# Designing a minibinder against a putative DNA-binding transcriptional regulator

The target is a putative DNA-binding transcriptional regulator from Gammaproteobacteria.

Target sequence: MQKELKVSENLKRFRKEKGWSLDKTALMTGVSKAMLGQIERGESSPTVAKLWQIATGLEVSFSSLISEHTDSDLVSLFRDANTLRDESLNEGFSVSVVFPFEPSLGFEVYELGLAEHYQHLSEPHNLGVMEHILCISGQMAVLFDGRWHELTQGQAVRFNAAQPHGYKNIGSEKAVFHDIIHYPEKWQRS

Starting binder: SPESRRRREEREALRRAVKALYRKLSEMERELEAELAASGSEAVKEELGQVREMMRQLTGLLARLI

Co-folded model of the target and the binder:
Amino acid sequence: MQKELKVSENLKRFRKEKGWSLDKTALMTGVSKAMLGQIERGESSPTVAKLWQIATGLEVSFSSLISEHTDSDLVSLFRDANTLRDESLNEGFSVSVVFPFEPSLGFEVYELGLAEHYQHLSEPHNLGVMEHILCISGQMAVLFDGRWHELTQGQAVRFNAAQPHGYKNIGSEKAVFHDIIHYPEKWQRS
Amino acid sequence: SPESRRRREEREALRRAVKALYRKLSEMERELEAELAASGSEAVKEELGQVREMMRQLTGLLARLI
């Protein structure tokens, strides 16, 4: 009952957010209109395979389809990037997820590090995504608007991330920065 | 080009999936940390280690998607 209710509410919400009819949703997911209607009314408990089909067609995560969706009360969090950091998987580019993305807040926070001479080039994000780069230590540059903009400790930029962008170390020691990525309302659901 | 659009759409879908999974694991980590502090359970400590290892691997994927 509780699981079925969450799926029914989530399916209806995601479909409505896209402006889709049950017919359109059936086309995009490969799940029949009758089945989708039964799920939305809480009359059917879909298999895991059906849930994956639905999630794929709606372009949402499997977990978001089955999880309780609430505007949860925000809790105070302590985070320490020094203990979260892991460089073993990415040579020259360290990443810590300081604050994971929260749909109710609309942003996520990373601490990033660049080894000497290292450059990271990023593909454009969706329209409306903004990045805020705050240089914590070292000397670095941020690519946006077709050119590199230099930053040192205490300096920051905000830019439209729906363009080619990137980060590079222009100094002789590790460059460390925070990246706050804000998503417009239409991209905040997960 | 149609091929470029498809690749971007696949990358965005992967990015959303990785972010959602990481967020879920982060919630589990917080819950397990509280349970471990309350119980001292070795089973909880083991589960927490597994969750953290998965988060570490997802951080590597997130690094590629930034």

All structures and effects on binding described here come from computer predictions, not laboratory measurements.

## 1. Arg15Val, Arg16Met, Leu62Arg

Q: Which binds more strongly, the starting binder or its variant with Arg15Val, Arg16Met and Leu62Arg?

A: The starting binder is predicted to be stronger, and it stays. Its Arg15 forms a salt bridge with target Glu108, its Arg16 grazes target Asn126, and its Leu62 rests against target Tyr110. The variant cannot be placed reliably, so the damaging change is unidentified.

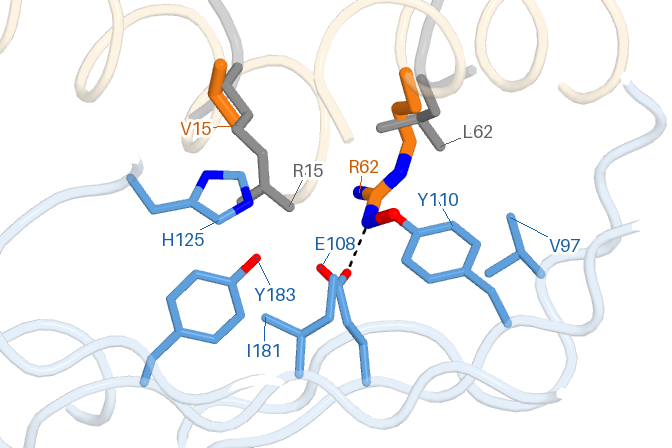
Leu62Arg and Arg15Val, with old side chains gray, new ones orange, and target residues including Glu108, Tyr110 and Tyr183 blue. Only one of the repeated predictions is pictured each time, with dashes for its possible hydrogen bonds; the text goes by what most predictions agree on, which may be fewer bonds.

## 2. Leu65Glu

Q: A quick check on Leu65Glu: gain, loss or wash?

A: A predicted wash, so it is not kept. Although the binder shifts, either side chain only brushes target His125, which may explain why this spot on helix 2 accepts a charge.

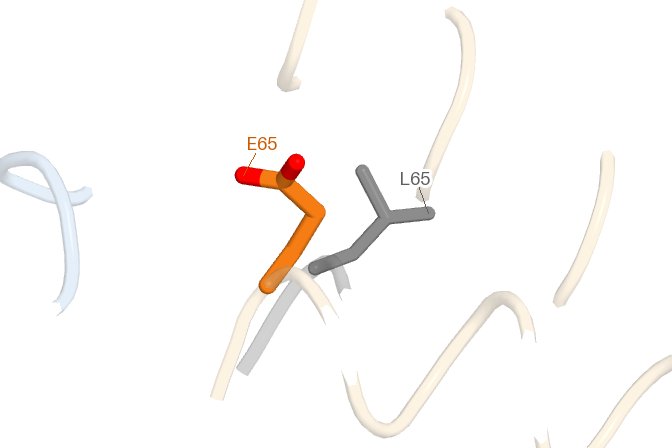
Leu65Glu, with no target residue near enough to draw.

## 3. Thr59Ile, Gly60Pro, Ile66Gln

Q: How do Thr59Ile, Gly60Pro and Ile66Gln together compare with the best design so far?

A: Predicted affinity falls far short, with no dependable pose, and the variant is dropped. Beforehand, binder Thr59 contacts target Val95, and the binder's terminal Ile66 nestles against target Tyr110, Leu112 and Tyr167. Polar glutamine may suit that hydrophobic patch poorly, but proline could also distort helix 2.

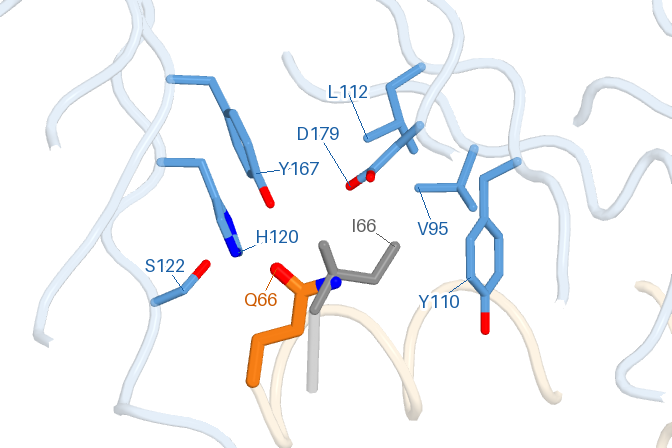
Ile66Gln laid onto the earlier pose, near target Tyr110, Leu112 and Tyr167.

## 4. Arg15Gln

Q: Which ranks higher for binding, Arg15Gln or the best design so far?

A: The variant is predicted to be stronger and is carried forward. On helix 1, binder residue 15 gives up its salt bridge to target Glu108 and hydrogen bond to target Tyr183. In the shifted pose, however, binder Glu12 pairs with target Lys186 and hydrogen-bonds to target Trp187, which may outweigh the loss.

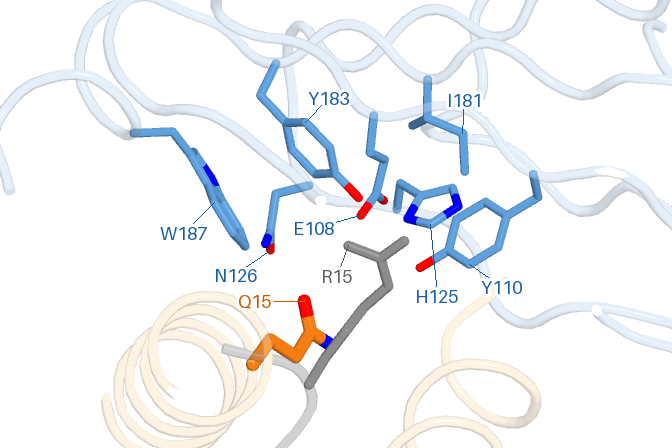
Arg15Gln among target Glu108, Asn126, Tyr183 and Trp187.

## 5. Gln15Arg, Lys19Gln, Ser26Asp

Q: Gain, loss or wash for Gln15Arg, Lys19Gln and Ser26Asp?

A: A predicted gain, and all three helix 1 changes are kept. The binder's restored Arg15 hydrogen-bonds to target His125. Its Gln19 replaces lysine's salt bridge to target Glu108 with a hydrogen bond, keeping the bond to target Tyr183. Its Asp26 forms a salt bridge with target Arg79, which serine hardly reaches. This comparison cannot divide the credit.

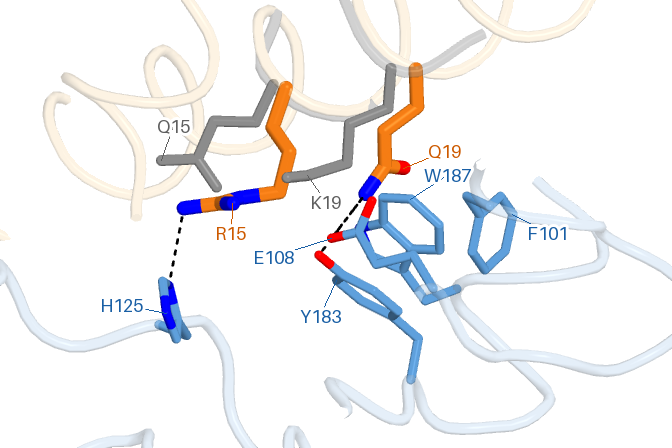
Lys19Gln and Gln15Arg near target Glu108, His125 and Tyr183, with the old binder laid onto the new pose.

## 6. Gln19Ile, Arg56Tyr, Ile66Arg

Q: How does affinity with Gln19Ile, Arg56Tyr and Ile66Arg measure up to the best design so far?

A: It is computed to be much weaker, so the changes are discarded. No reliable pose shows why. Isoleucine cannot make binder Gln19's side-chain hydrogen bonds, tyrosine removes a positive charge beside target Glu87, and arginine brings charge to the patch around target Leu112. Any could contribute.

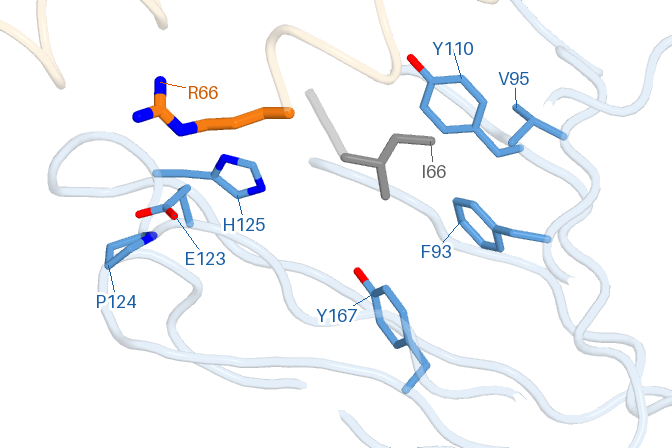
Ile66Arg laid onto the earlier pose, near target Val95, Tyr110 and Tyr167.

## 7. Gln19Lys, Thr59Val, Ile66Gln

Q: Which holds the target more tightly, the best design so far or the variant with Gln19Lys, Thr59Val and Ile66Gln?

A: The best design so far stays, by a wide predicted margin. The variant's placement is uncertain. Valine roughly preserves threonine's shape beside target Val95, so suspicion falls more on replacing the binder's hydrophobic Ile66 or its hydrogen-bonding Gln19.

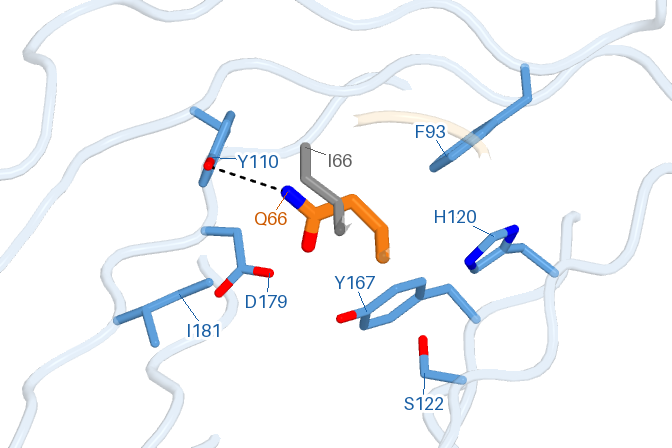
Ile66Gln with target Phe93, Tyr110 and Tyr167.

## 8. Arg16Leu, Ala20Met, Glu47Asn

Q: Do Arg16Leu, Ala20Met and Glu47Asn add up to a gain, a loss or a wash?

A: A modelled wash, and none is kept. Binder Leu16 loses most of arginine's contact with target Trp187, while binder Met20 reaches target Phe101 and Pro103. Binder residue 47 has no lasting contact either way. Gains and losses in the shifted pose may cancel.

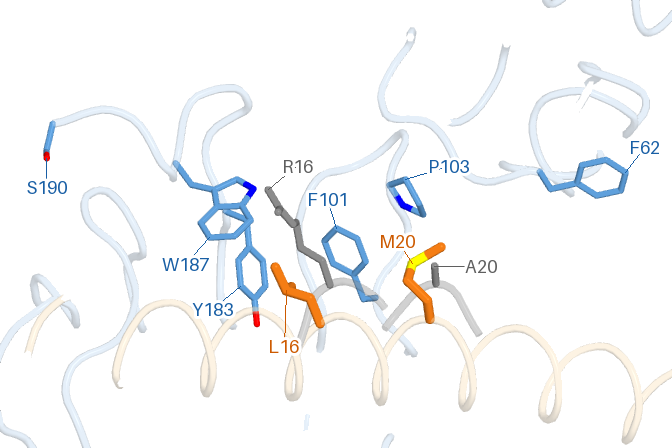
Arg16Leu and Ala20Met beside target Phe101, Pro103 and Trp187.

## 9. Arg8Leu, Met55Gln, Leu65Thr

Q: How does the variant with Arg8Leu, Met55Gln and Leu65Thr compare with the best design so far?

A: It is a close match in predicted affinity and is set aside. Binder Leu8 settles against target His125, binder Gln55 loses methionine's contact with target Arg85, and binder Thr65 remains peripheral. New packing on one helix may offset lost packing on the other.

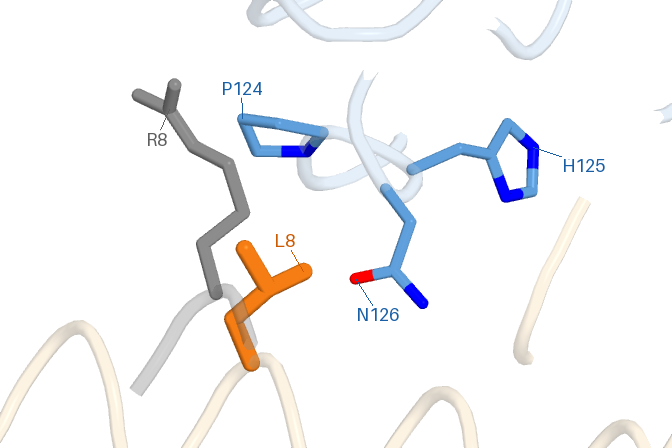
Arg8Leu beside target Pro124, His125 and Asn126.

## 10. Ala17Leu, Leu21Lys, Ile66Gln

Q: Rank Ala17Leu, Leu21Lys and Ile66Gln against the best design so far: which side is stronger?

A: The best design so far is predicted to be far stronger and remains. Its Ala17 touches target Trp52 and its Leu21 lies against target Val48 and Phe62, so added bulk or charge could interfere. The variant has no trustworthy pose, but every large loss so far involves replacing binder Ile66.

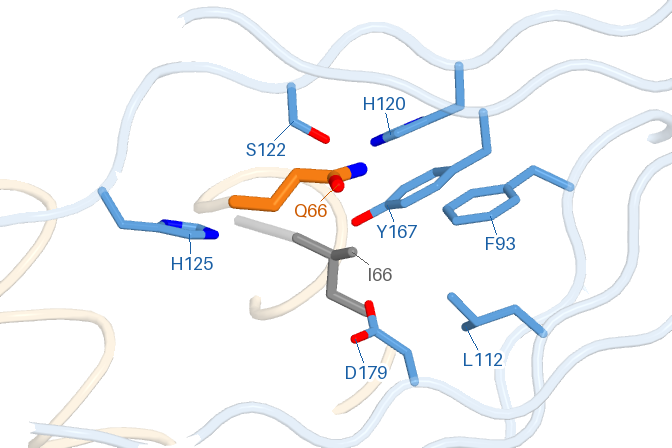
Ile66Gln laid onto the earlier pose, near target Phe93, Leu112 and Tyr167.

## 11. Gln19Lys

Q: A quick check on Gln19Lys alone: gain, loss or wash?

A: A predicted loss, so glutamine stays. Lysine makes a salt bridge to target Glu108 and keeps the hydrogen bond to target Tyr183, but loses glutamine's packing against target Trp187. Binder Leu62 also loses contact with target Tyr110. The neutral amide seems to fit better here, despite the neighbouring negative charge.

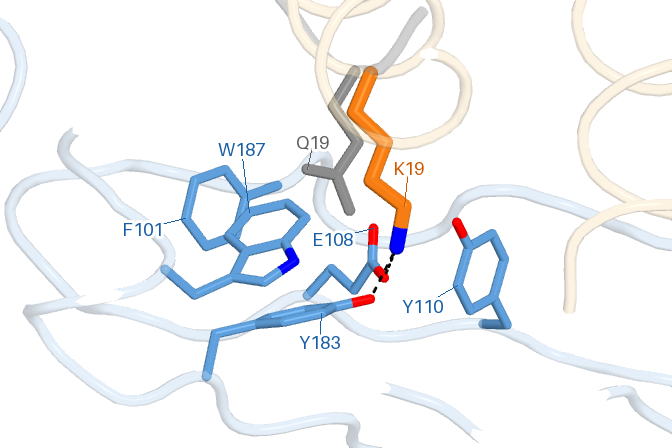
Gln19Lys among target Phe101, Glu108, Tyr183 and Trp187.

## 12. Arg16Lys, Leu21Gly, Leu62Ala

Q: Where do Arg16Lys, Leu21Gly and Leu62Ala leave affinity, relative to the best design so far?

A: About level in the prediction, and they are not adopted. Binder Lys16 still lies against target Trp187 and adds a hydrogen bond to its backbone. Binder Ala62 still meets target Tyr110, while Gly21 gives up leucine's packing against target Val48 and Phe62. Neither leucine appears essential in this combination.

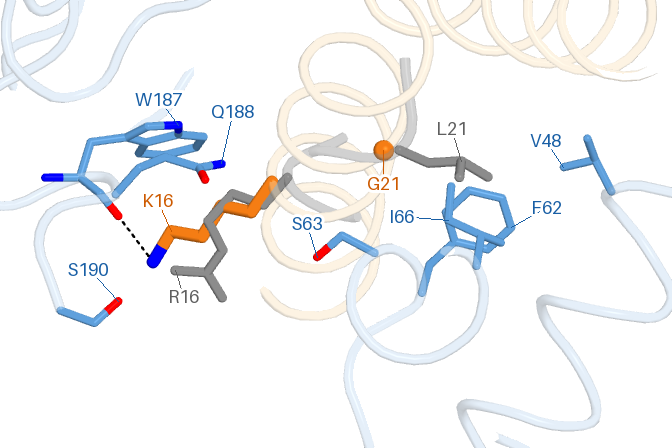
Arg16Lys and Leu21Gly with target Val48, Phe62 and Trp187.

## 13. Arg16Val, Glu31Asp, Arg56Gln

Q: Which binds better, the variant with Arg16Val, Glu31Asp and Arg56Gln or the best design so far?

A: The prediction favors the best design so far, which stays. The pose shifts, binder Val16 scarcely reaches target Trp187, and binder Gln56 loses arginine's contact with target Glu87. Binder residue 31 hardly participates. Since variant 8 loosens the same tryptophan contact without net cost, Arg56Gln is a plausible but unproven cause.

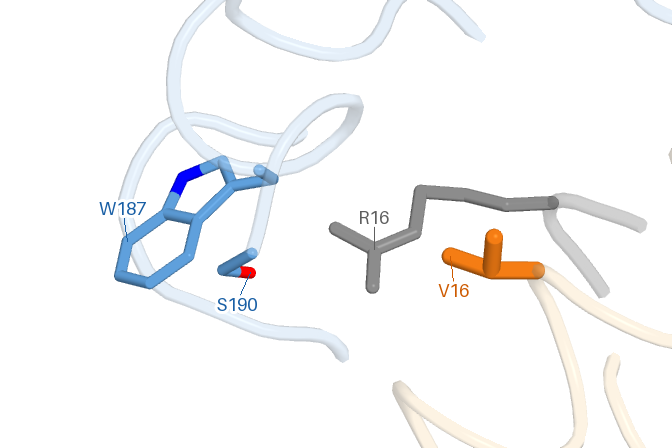
Arg16Val beside target Trp187 and Ser190.

## 14. Arg8Tyr, Glu12Ser, Glu27Ala

Q: Gain, loss or wash with Arg8Tyr, Glu12Ser and Glu27Ala?

A: A computed wash, so nothing carries forward. Binder Tyr8 and Ser12 both hydrogen-bond to target Asn126, but Glu12's packing along that loop disappears. Binder Ala27 makes no lasting contact. Hydrogen bonds at a loop may bring little benefit when water can supply them too.

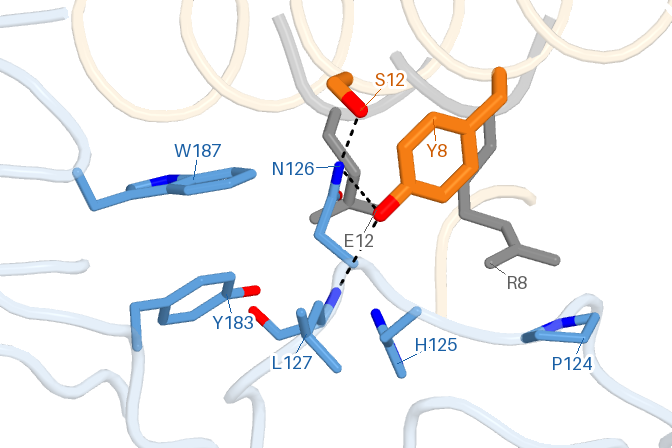
Glu12Ser and Arg8Tyr beside target His125, Asn126 and Leu127.

## 15. Lys24Ile, Glu27Arg, Leu65Thr

Q: How does the variant with Lys24Ile, Glu27Arg and Leu65Thr fare against the best design so far?

A: It is predicted to outperform it, and all three changes are kept. Binder Ile24 retains lysine's contact with the target's own Ile66, plausibly a better hydrophobic match. Binder Arg27 has no stable partner, and Thr65 only skims target His125. Elsewhere, binder Arg8, Arg11 and Glu12 gain hydrogen bonds to the target's Pro124 to Asn126 loop. No single change can take the credit.

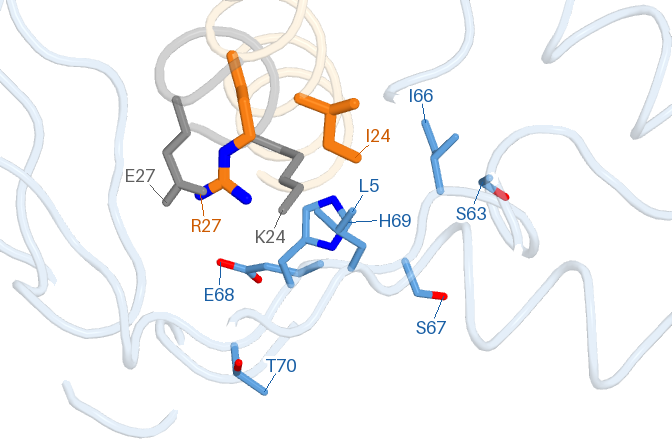
Lys24Ile and Glu27Arg near target Ser63, Ile66 and Glu68.

## 16. Ala20Asp

Q: Which is the stronger binder, Ala20Asp or the best design so far?

A: Neither, as they look equivalent in the prediction, and alanine stays. Alanine has no persistent contact, and aspartate merely grazes target Phe101. Binder Arg23 loses its salt bridge to target Glu102, perhaps offset by new packing against target Trp52 and Phe93.

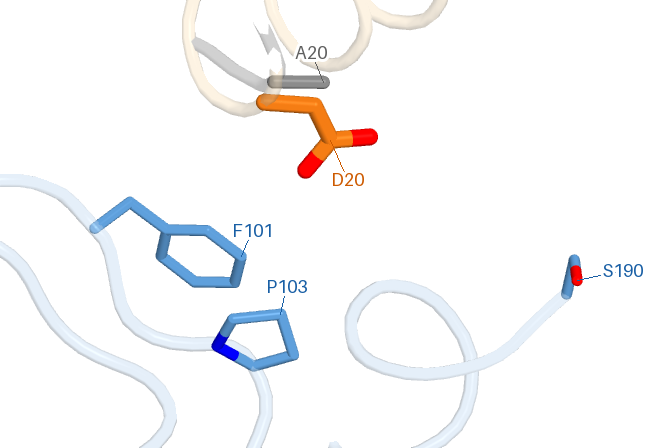
Ala20Asp near target Phe101, Pro103 and Ser190.

## What this target wants from a binder

The best design overall is variant 15, predicted to bind far better than the start, with a confidently modelled interface. It carries Lys19Gln, Lys24Ile, Ser26Asp, Glu27Arg and Leu65Thr.

Final binder: SPESRRRREEREALRRAVQALYRILDRMERELEAELAASGSEAVKEELGQVREMMRQLTGLLARTI

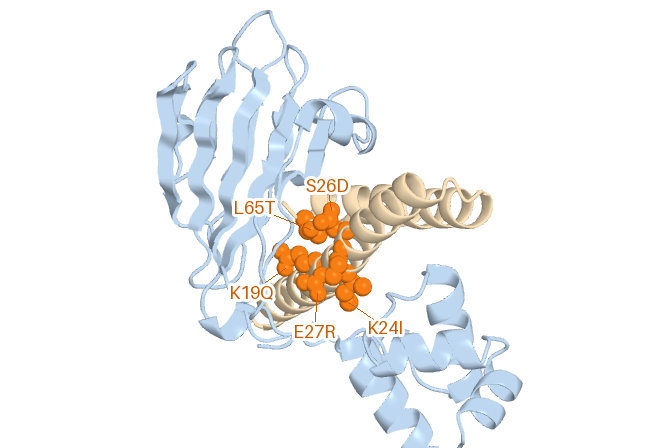
The final complex, with the target pale blue, the binder pale orange and side chains that differ from the start as orange spheres.

The predictions favor a hydrophobic isoleucine at binder position 66, against target Tyr110, Leu112 and Tyr167, with its backbone hydrogen-bonded nearby. Binder Thr59, Leu62 and Ala63 extend this packing across the target's strands at Val95 and Tyr110.

On helix 1, they favor glutamine over lysine at 19, hydrogen-bonding to target Glu108, Tyr183 and Trp187. The best design also sets aromatic Tyr22 against target Val97 and Pro100, and hydrophobic Ile24 against target Ile66. Its Asp26 pairs with target Arg79, its Arg23 with target Glu102 and its Arg15 with target Glu108, although glutamine at 15 does better in the starting design.

The predictions argue against polar or charged replacements for binder Ile66, which feature in every large loss, though always with other changes. More tentatively, they discourage proline in helix 2, arginine at binder position 62 and replacing binder Arg56. An added salt bridge or hydrogen bond does not by itself ensure stronger predicted binding.